Interviewer: What is the target, and where does the binder sit?

Designer: It is a putative restriction endonuclease domain-containing protein from Anaerolineae, possibly just one domain of it. A 67-residue minibinder pairs its second strand with a target strand and rests its second helix against the neighbouring helix and loops. All structures and binding outcomes here are computed, not measured.

Interviewer: The target sequence is: MVLQHPKLTVEDFYAFLDEQEVDRRYELIEGEIVEMPPSSNPNSRLALRLGSRLNVFVEDNDLGYVMGADGGYTLSPGTVRIPDCSFVSKDRFPDGLPDRIEGGPDLAVEVISPSETATAIMKKVRMYLDAGTHLVWVIYPEDQVVDVYQPTEQGYLLQTVVASGSLQGGDVLPGFSLALKSLFD

The starting binder is: MSSEEYLKFLKFLIKAKEYGASSATLEYLKILGEKGNMEAIIKSARFTEIGGEKTFSIDFKNFLEKR

The two are predicted to dock like this:
């Protein structure tokens, strides 16, 4: 016998979060509330190292806002994702940064744990890109590589950056460059 | 699928790893290939080397993800 449950809305999700007595990490994924395990200390440190360098660059160039591991994005009616780090352009929020963001960030950063499956990772990437994200950095600490995804007219392009290379901000973060060696050391 | 087609795809995955494809990307490409997309996957990939830096890239066209 297969049990079915109703798909939860974004409103249901935030009501659920408001009622939680303990701060745990949750996402809403296609109508299902999913608890996210805590990041390992090395992955948390890596996300912070990258986020701090992004934030300095973004503030110095007045480009917008960088969020840490607690900022959520409504990617579709049944999906709220919380990337490990993200950037949104200043032009998107002329009246200031809202509490909740509709659509994907301009840049999403995900630091991958060993427990995440290839299919789940690719689904997450597609969710960001379909919601308007221009650039996704998927960091593999164990492989010491970064997969860079961006939309194309016919789908999306994956390009790898190996440990000897550099992350480029492209059109999203004009002039941003970060050597992966400085990130993984 | 034929043994020749499978061996061609396996050589492709080995090269992708050499050019920096992540473990998750290699697994995802295997999943897509098992669905009968091996030649399309190979044709969508590029292997570049600039200044000694090897780079794997692949354009995931909509039809690859749907099959």
């Amino acid at each position: 016998m297969v049990l079915q449950h109703p798909k939860l809305t974004v409103e249901d999700f935030y009501a659920f979060l408001d009622e939680q007595e303990v701060d745990r990490r949750y996402e809403l994924i296609e109508g299902e509330i999913v608890e996210m395990p805590p990041s390992s200390n090395p992955n948390s440190r890596l996300a912070l190292r990258l986020g701090s360098r992004l934030n300095v660059f973004v503030e110095d160039n007045d480009l917008g806002y960088v969020m840490g591991a607690d900022g959520g994005y409504t990617l579709s009616p049944g999906t709220v994702r919380i990337p490990d780090c993200s950037f949104v352009s200043k032009d998107r929020f002329p009246d200031g940064l809202p509490d909740r963001i509709e659509g994907g960030p301009d840049l999403a950063v995900e630091v991958i744990s060993p427990s995440e499956t290839a299919t789940a990772i690719m689904k997450k990437v597609r969710m960001y890109l379909d919601a308007g994200t221009h650039l996704v950095w998927v960091i593999y600490p164990e492989d010491q590589v970064v997969d860079v995804y961006q939309p194309t007219e016919q789908g999306y392009l994956l390009q790898t950056v190996v440990a000897s290379g550099s992350l480029q901000g492209g059109d999203v973060l004009p002039g941003f460059s970060l050597a992966l060696k400085s990130l993984f050391d | 699928m034929s043994s020749e087609e499978y061996l061609k795809f396996l050589k492709f995955l080995i090269k992708a790893k050499e050019y920096g494809a992540s473990s998750a990307t290699l697994e995802y490409l295997k999943i897509l290939g098992e669905k009968g997309n091996m030649e399309a996957i190979i044709k969508s990939a590029r292997f570049t080397e600039i200044g000694g830096e090897k780079t794997f890239s692949i354009d995931f066209k909509n039809f690859l993800e749907k099959r």

Each candidate is made from the best design so far, the reference, and compared with it. How does the binder fare with Glu49Lys/Phe60Glu?

Designer: The pair is predicted to be strongly deleterious. Glu49, in the first strand, has no lasting target contact, but Phe60, in the loop after the second strand, lies against target Met122, Tyr156 and Leu158. A charge probably suits that greasy patch poorly, though there is no reliable pose to inspect.

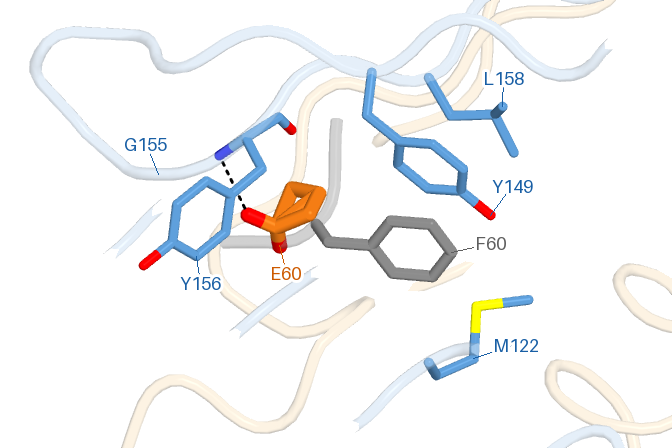
Phe60Glu near target Met122, Tyr156 and Leu158, with the old side chain gray, the new one orange and target residues blue. Here and below, any dashes link polar atoms that lie close in one sampled model; the discussion ignores those that don't recur across predictions.

Interviewer: What about Ser23Ala/Tyr28Asn/Ile58Leu?

Designer: This candidate is predicted to be deleterious, and its placement is uncertain. In the reference's second helix, Ser23 hydrogen-bonds to target Asp143 and Tyr28 touches target Met122, while strand residue Ile58 meets target Leu158. Losing a hydroxyl, removing a ring or reshaping the strand side chain could each matter.

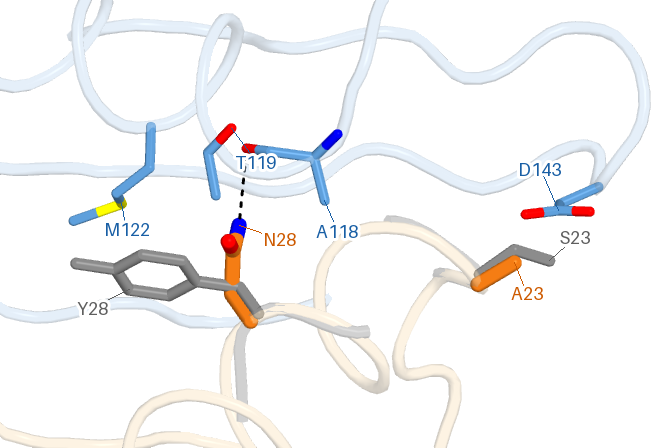
Tyr28Asn and Ser23Ala with target Ala118, Thr119, Met122 and Asp143.

Interviewer: And Ser3Lys/Glu53Lys/Phe60Glu?

Designer: A strongly deleterious effect is predicted, with no dependable pose. Ser3, in the first helix, makes no stable contact, and Glu53, in the second strand, only grazes the target. Phe60Glu is again my suspect, since it takes an aromatic ring off a hydrophobic surface.

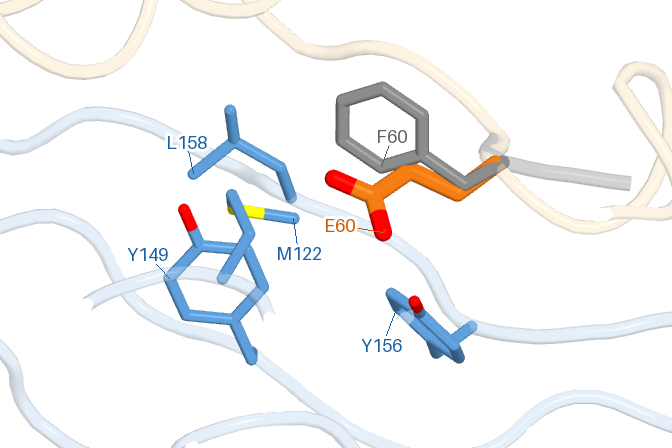
Phe60Glu laid onto the earlier design's pose, beside target Met122, Tyr149, Tyr156 and Leu158.

Interviewer: How does Tyr28Arg/Glu53Thr/Phe56Ile compare?

Designer: It is predicted to be deleterious. Arg28 still reaches target Met122, Thr53 stays marginal, and Ile56 keeps the strand's backbone bonds to target Thr160. However, binder Phe60 loses target Met122, and binder Ser57 loses target Gln159, suggesting looser packing around the replacements.

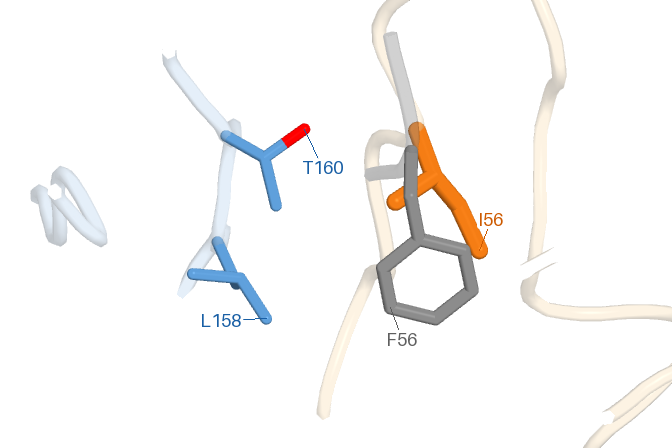
Phe56Ile beside target Leu158 and Thr160.

Interviewer: What happens with Ala24Lys/Ile58Phe?

Designer: These are predicted to be strongly beneficial, and the candidate becomes the reference. In the second helix, Ala24 touches target Ala118 and Tyr140. Lysine keeps those, adds Ile121 and hydrogen-bonds to the target backbone at Pro114 and Glu116. Its hydrocarbon stem can pack while its amine reaches carbonyl oxygens.

Phe58 holds target Leu158 much as isoleucine does. Nearby, binder Phe56 gains target Leu158 and binder Phe60 gains target Tyr149, although some other contacts go. Either replacement may contribute.

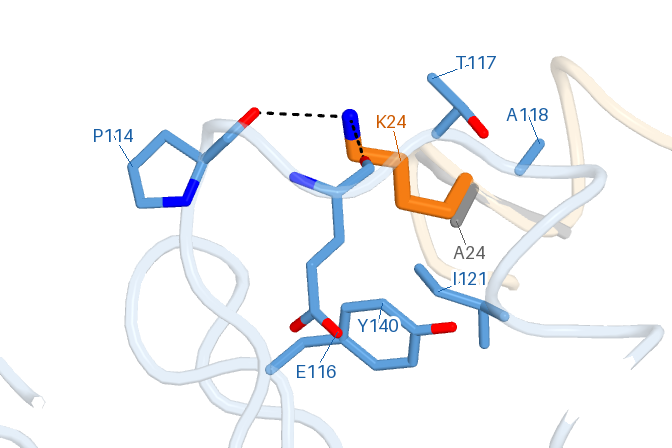
Ala24Lys among target Pro114, Glu116, Ala118, Ile121 and Tyr140.

Interviewer: What does Ser57Asn/Phe60Tyr do?

Designer: The prediction is strongly deleterious. In the reference, strand residue Ser57 only brushes the target, while Phe60 sits against target Met122, Tyr149 and Tyr156. An added hydroxyl might be awkward there, but without a trustworthy pose the cause stays open.

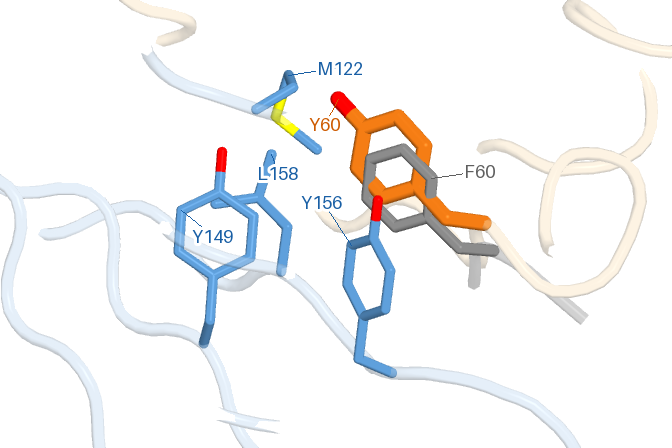
Phe60Tyr with target Met122, Tyr149, Tyr156 and Leu158.

Interviewer: And Ala21Leu/Phe58Tyr?

Designer: That pair is predicted to be neutral, so the reference stays. Leucine at loop position 21 makes fuller contact with target Thr160, and Tyr58 preserves the backbone pairing and packing with target Leu158. Binder Lys24 loses target Ala118, among other shifts, so gains and losses may cancel.

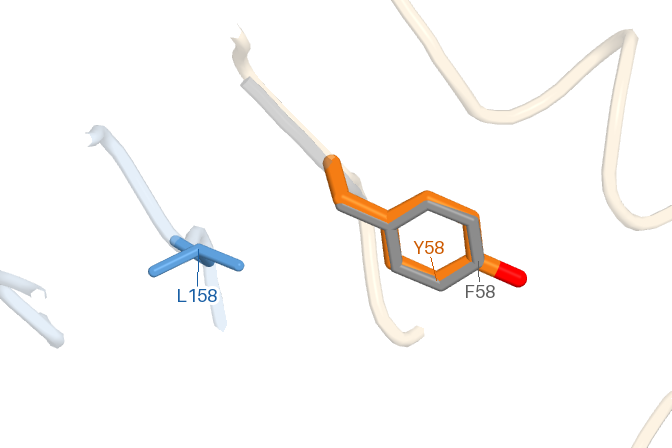
Phe58Tyr beside target Leu158.

Interviewer: How about Lys11Arg/Tyr28Phe/Leu64Arg?

Designer: Together they are predicted to be deleterious. Position 11, in the first helix, is off the interface, and Arg64, in the tail loop, keeps leucine's contacts with target Gly155 and Tyr156. Phe28 still covers target Ala118, Thr119 and Met122, but lacks the hydroxyl that bonds to target Arg126. Binder Glu65 also loses its salt bridge to that arginine, so the cost may lie in these polar contacts.

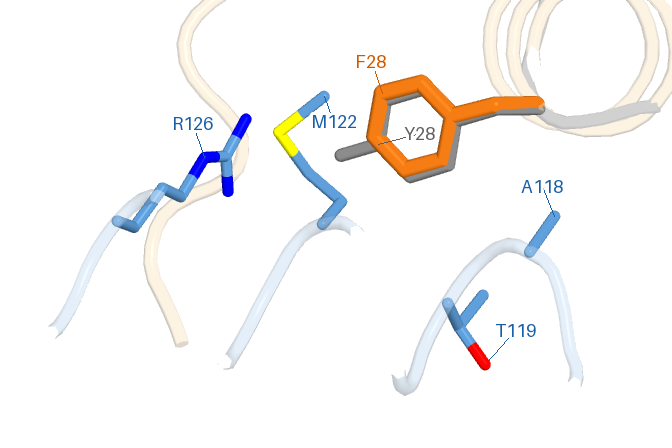
Tyr28Phe with target Ala118, Thr119, Met122 and Arg126.

Interviewer: What is expected of Ser57Thr/Phe60Glu?

Designer: It is predicted to be strongly deleterious. Thr57 settles against target Leu157 and Gln159, and Glu60 forms a salt bridge with target Arg126. But the ring's contacts with target Met122 and Tyr149 disappear, and binder Leu64 leaves target Gly155 and Tyr156. A new charge pair apparently cannot repay the lost hydrophobic packing.

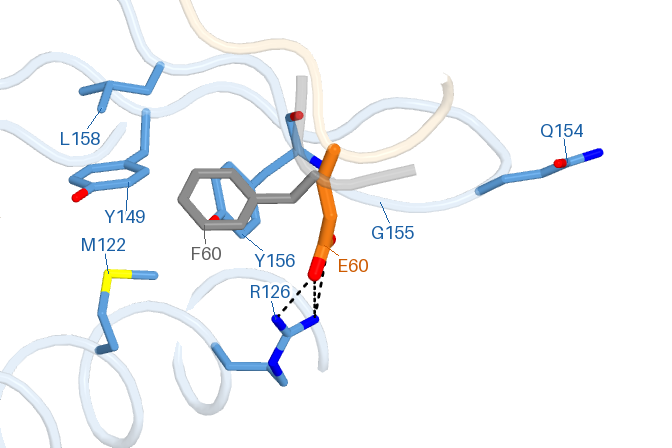
Phe60Glu among target Met122, Arg126, Tyr149, Gly155 and Tyr156.

Interviewer: What about Ser22Ala/Phe60Tyr?

Designer: This is predicted to be strongly deleterious, and no convincing pose emerges. Ser22, in the loop before the second helix, touches target Tyr140 and hydrogen-bonds to target Asp147. Alanine has no hydroxyl for that bond, while tyrosine adds one to the ring at 60. Either change could be responsible.

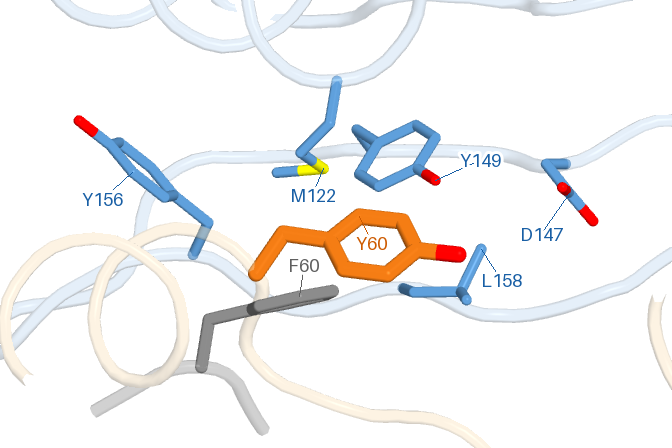
Phe60Tyr laid onto the earlier design's pose, near target Met122, Asp147, Tyr149 and Tyr156.

Interviewer: And Asn37Ser/Glu53Val?

Designer: The pair is predicted to be beneficial, and both replacements enter the reference. Loop position 37 has no stable target contact either way, and Val53 only skims target Val162, Ser164 and Gly165. Valine generally favors strands, which might help, but the contacts do not explain the gain.

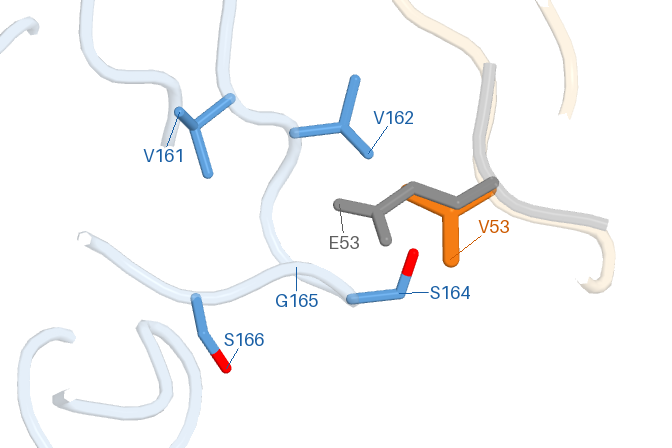
Glu53Val near target Val162, Ser164, Gly165 and Ser166.

Interviewer: How does Lys24Ala/Met38Ala/Phe60Tyr fare?

Designer: A strongly deleterious result is predicted. Alanine at 24 gives up target Ile121 and the bonds to the backbone of target Pro114 and Glu116. Tyr60 loses target Tyr149, while position 38, in the third helix, stays outside the interface. Losing lysine's reach is a plausible cause, though it is not isolated.

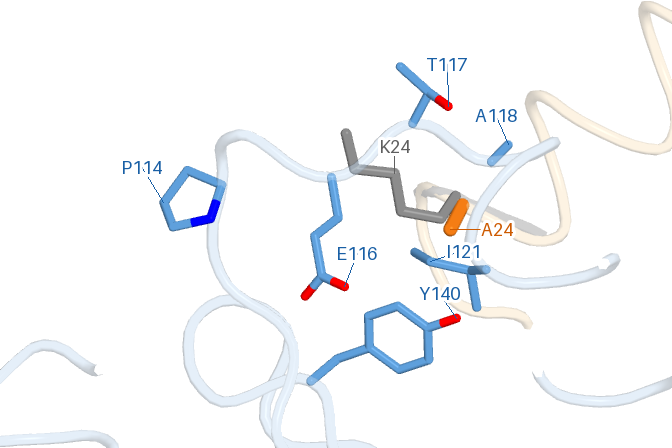
Lys24Ala with target Pro114, Glu116, Ala118, Ile121 and Tyr140.

Interviewer: What follows from Lys24Ile/Lys54Arg?

Designer: These are predicted to be deleterious. Strand position 54 hardly meets target Val162 with either side chain. Ile24 retains the packing on target Ala118, Ile121 and Tyr140, but its side chain cannot donate hydrogen bonds. That suggests lysine's amine matters as well as its stem.

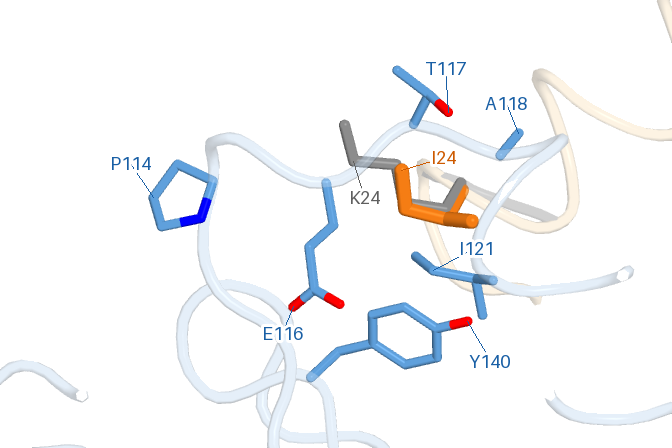
Lys24Ile among target Pro114, Glu116, Ala118, Ile121 and Tyr140.

Interviewer: And Phe60Tyr/Lys61Val?

Designer: The candidate is predicted to be deleterious. Tyr60 keeps phenylalanine's contacts and adds target Leu158. Next door in the loop, valine loses lysine's hydrogen bond to target Gln154, and binder Leu64 comes away from target Gly155 and Tyr156. The penalty may come from a looser tail.

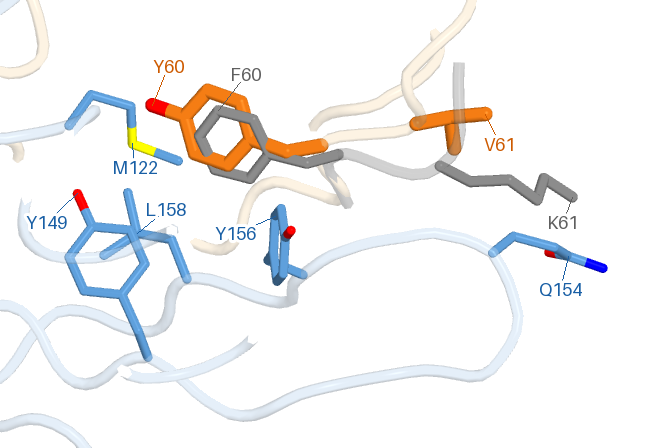
Phe60Tyr and Lys61Val with target Met122, Tyr149, Gln154, Tyr156 and Leu158.

Interviewer: What does Tyr6Lys/Ile14Ala/Ser57Thr do?

Designer: It is predicted to be beneficial and becomes the reference. Where serine makes only glancing contact, Thr57 rests on target Leu157 and Gln159, and binder Asp59 also gains Leu157. Threonine's extra methyl group and preference for strands could both help. Positions 6 and 14, in the first helix, make no lasting target contact but might act through the fold. Since Ser57Thr fits here, Phe60Glu looks the likelier culprit in their earlier pairing.

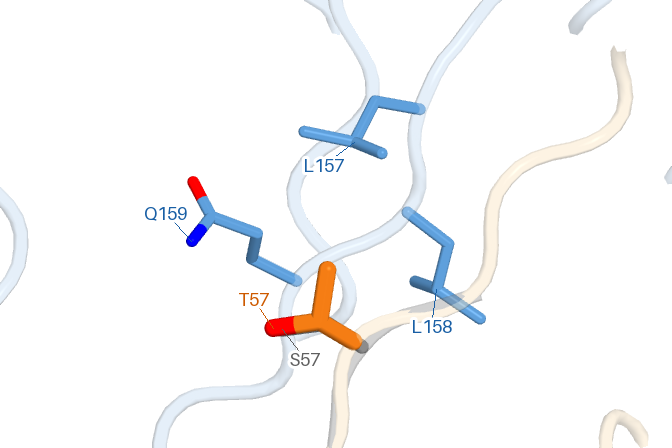
Ser57Thr beside target Leu157, Leu158 and Gln159.

Interviewer: How about Lys54Leu/Phe56His?

Designer: The effect is predicted to be strongly deleterious. Position 54 loses only a faint contact with target Val162. His56 still touches and hydrogen-bonds to target Thr160, but loses phenylalanine's backbone pairing with it and the packing on target Leu158. The bonds from binder Tyr19 to target Thr160 and binder Lys24 to target Pro114 also go. The smaller, more polar ring may unsettle the strand and its neighbours.

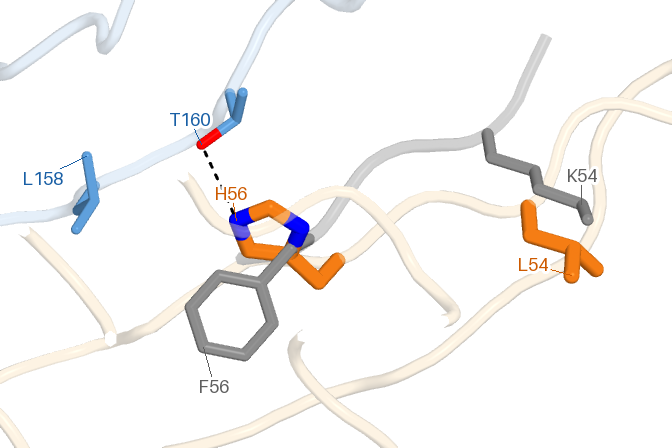
Phe56His and Lys54Leu with target Leu158 and Thr160.

Interviewer: What does Ser22Ala/Phe60Tyr do on this reference?

Designer: Here it is predicted to be neutral, and it is not carried forward. Ala22 loses the bond to target Asp147 but lies against target Tyr140 and Asp143. Tyr60 keeps target Met122, Tyr149 and Tyr156 while losing Leu158. The same pair is strongly deleterious on an earlier reference, so its predicted effect depends on the rest of the binder, in a way the contacts do not explain.

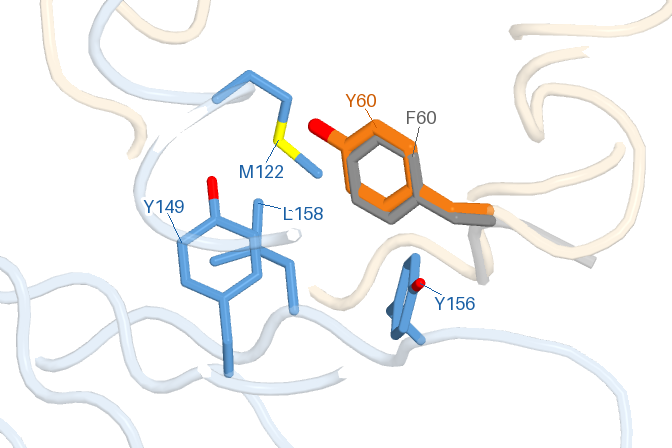
Phe60Tyr beside target Met122, Tyr149, Tyr156 and Leu158.

Interviewer: Which design is best overall?

Designer: The one carrying Tyr6Lys/Ile14Ala/Ala24Lys/Asn37Ser/Glu53Val/Ser57Thr/Ile58Phe. Against the start, that set is predicted to be strongly beneficial, and the interface is modelled with confidence.

Its sequence is: MSSEEKLKFLKFLAKAKEYGASSKTLEYLKILGEKGSMEAIIKSARFTEIGGVKTFTFDFKNFLEKR

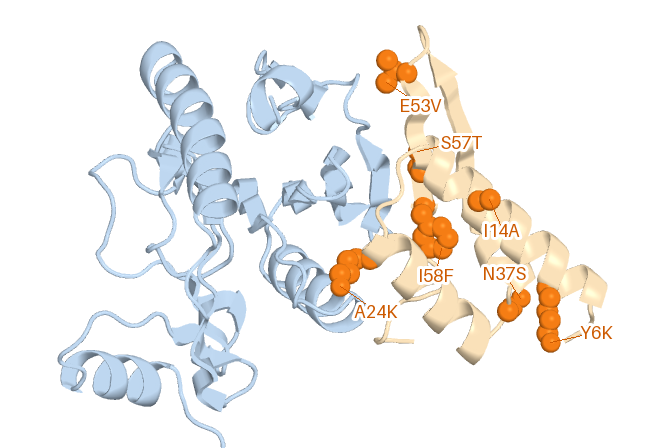
The whole final complex, with the target pale blue, the binder pale orange and side chains that differ from the start as orange spheres.

Interviewer: So what does this target want from a binder?

Designer: The predictions favor a binder strand paired with the target backbone at Leu158 and Thr160, with phenylalanine at 56, threonine at 57 and an aromatic ring at 58. Just beyond it, they favor phenylalanine at 60 against target Met122, Tyr149, Tyr156 and Leu158, with Lys61 and Leu64 holding the binder's tail alongside.

On the binder's second helix, they favor lysine at 24, which both packs and reaches the target backbone, and tyrosine at 28 over the target helix. Small hydroxyl side chains at 22, 23 and 25 meet target Asp143 and Asp147.

Because the replacements come in groups, these individual preferences are inferences. The predictions argue most consistently against glutamate at 60, and also against histidine or isoleucine at 56, a purely nonpolar side chain at 24 and replacing Tyr28. Tyrosine at 60 is tolerated at best, so phenylalanine is the safer choice.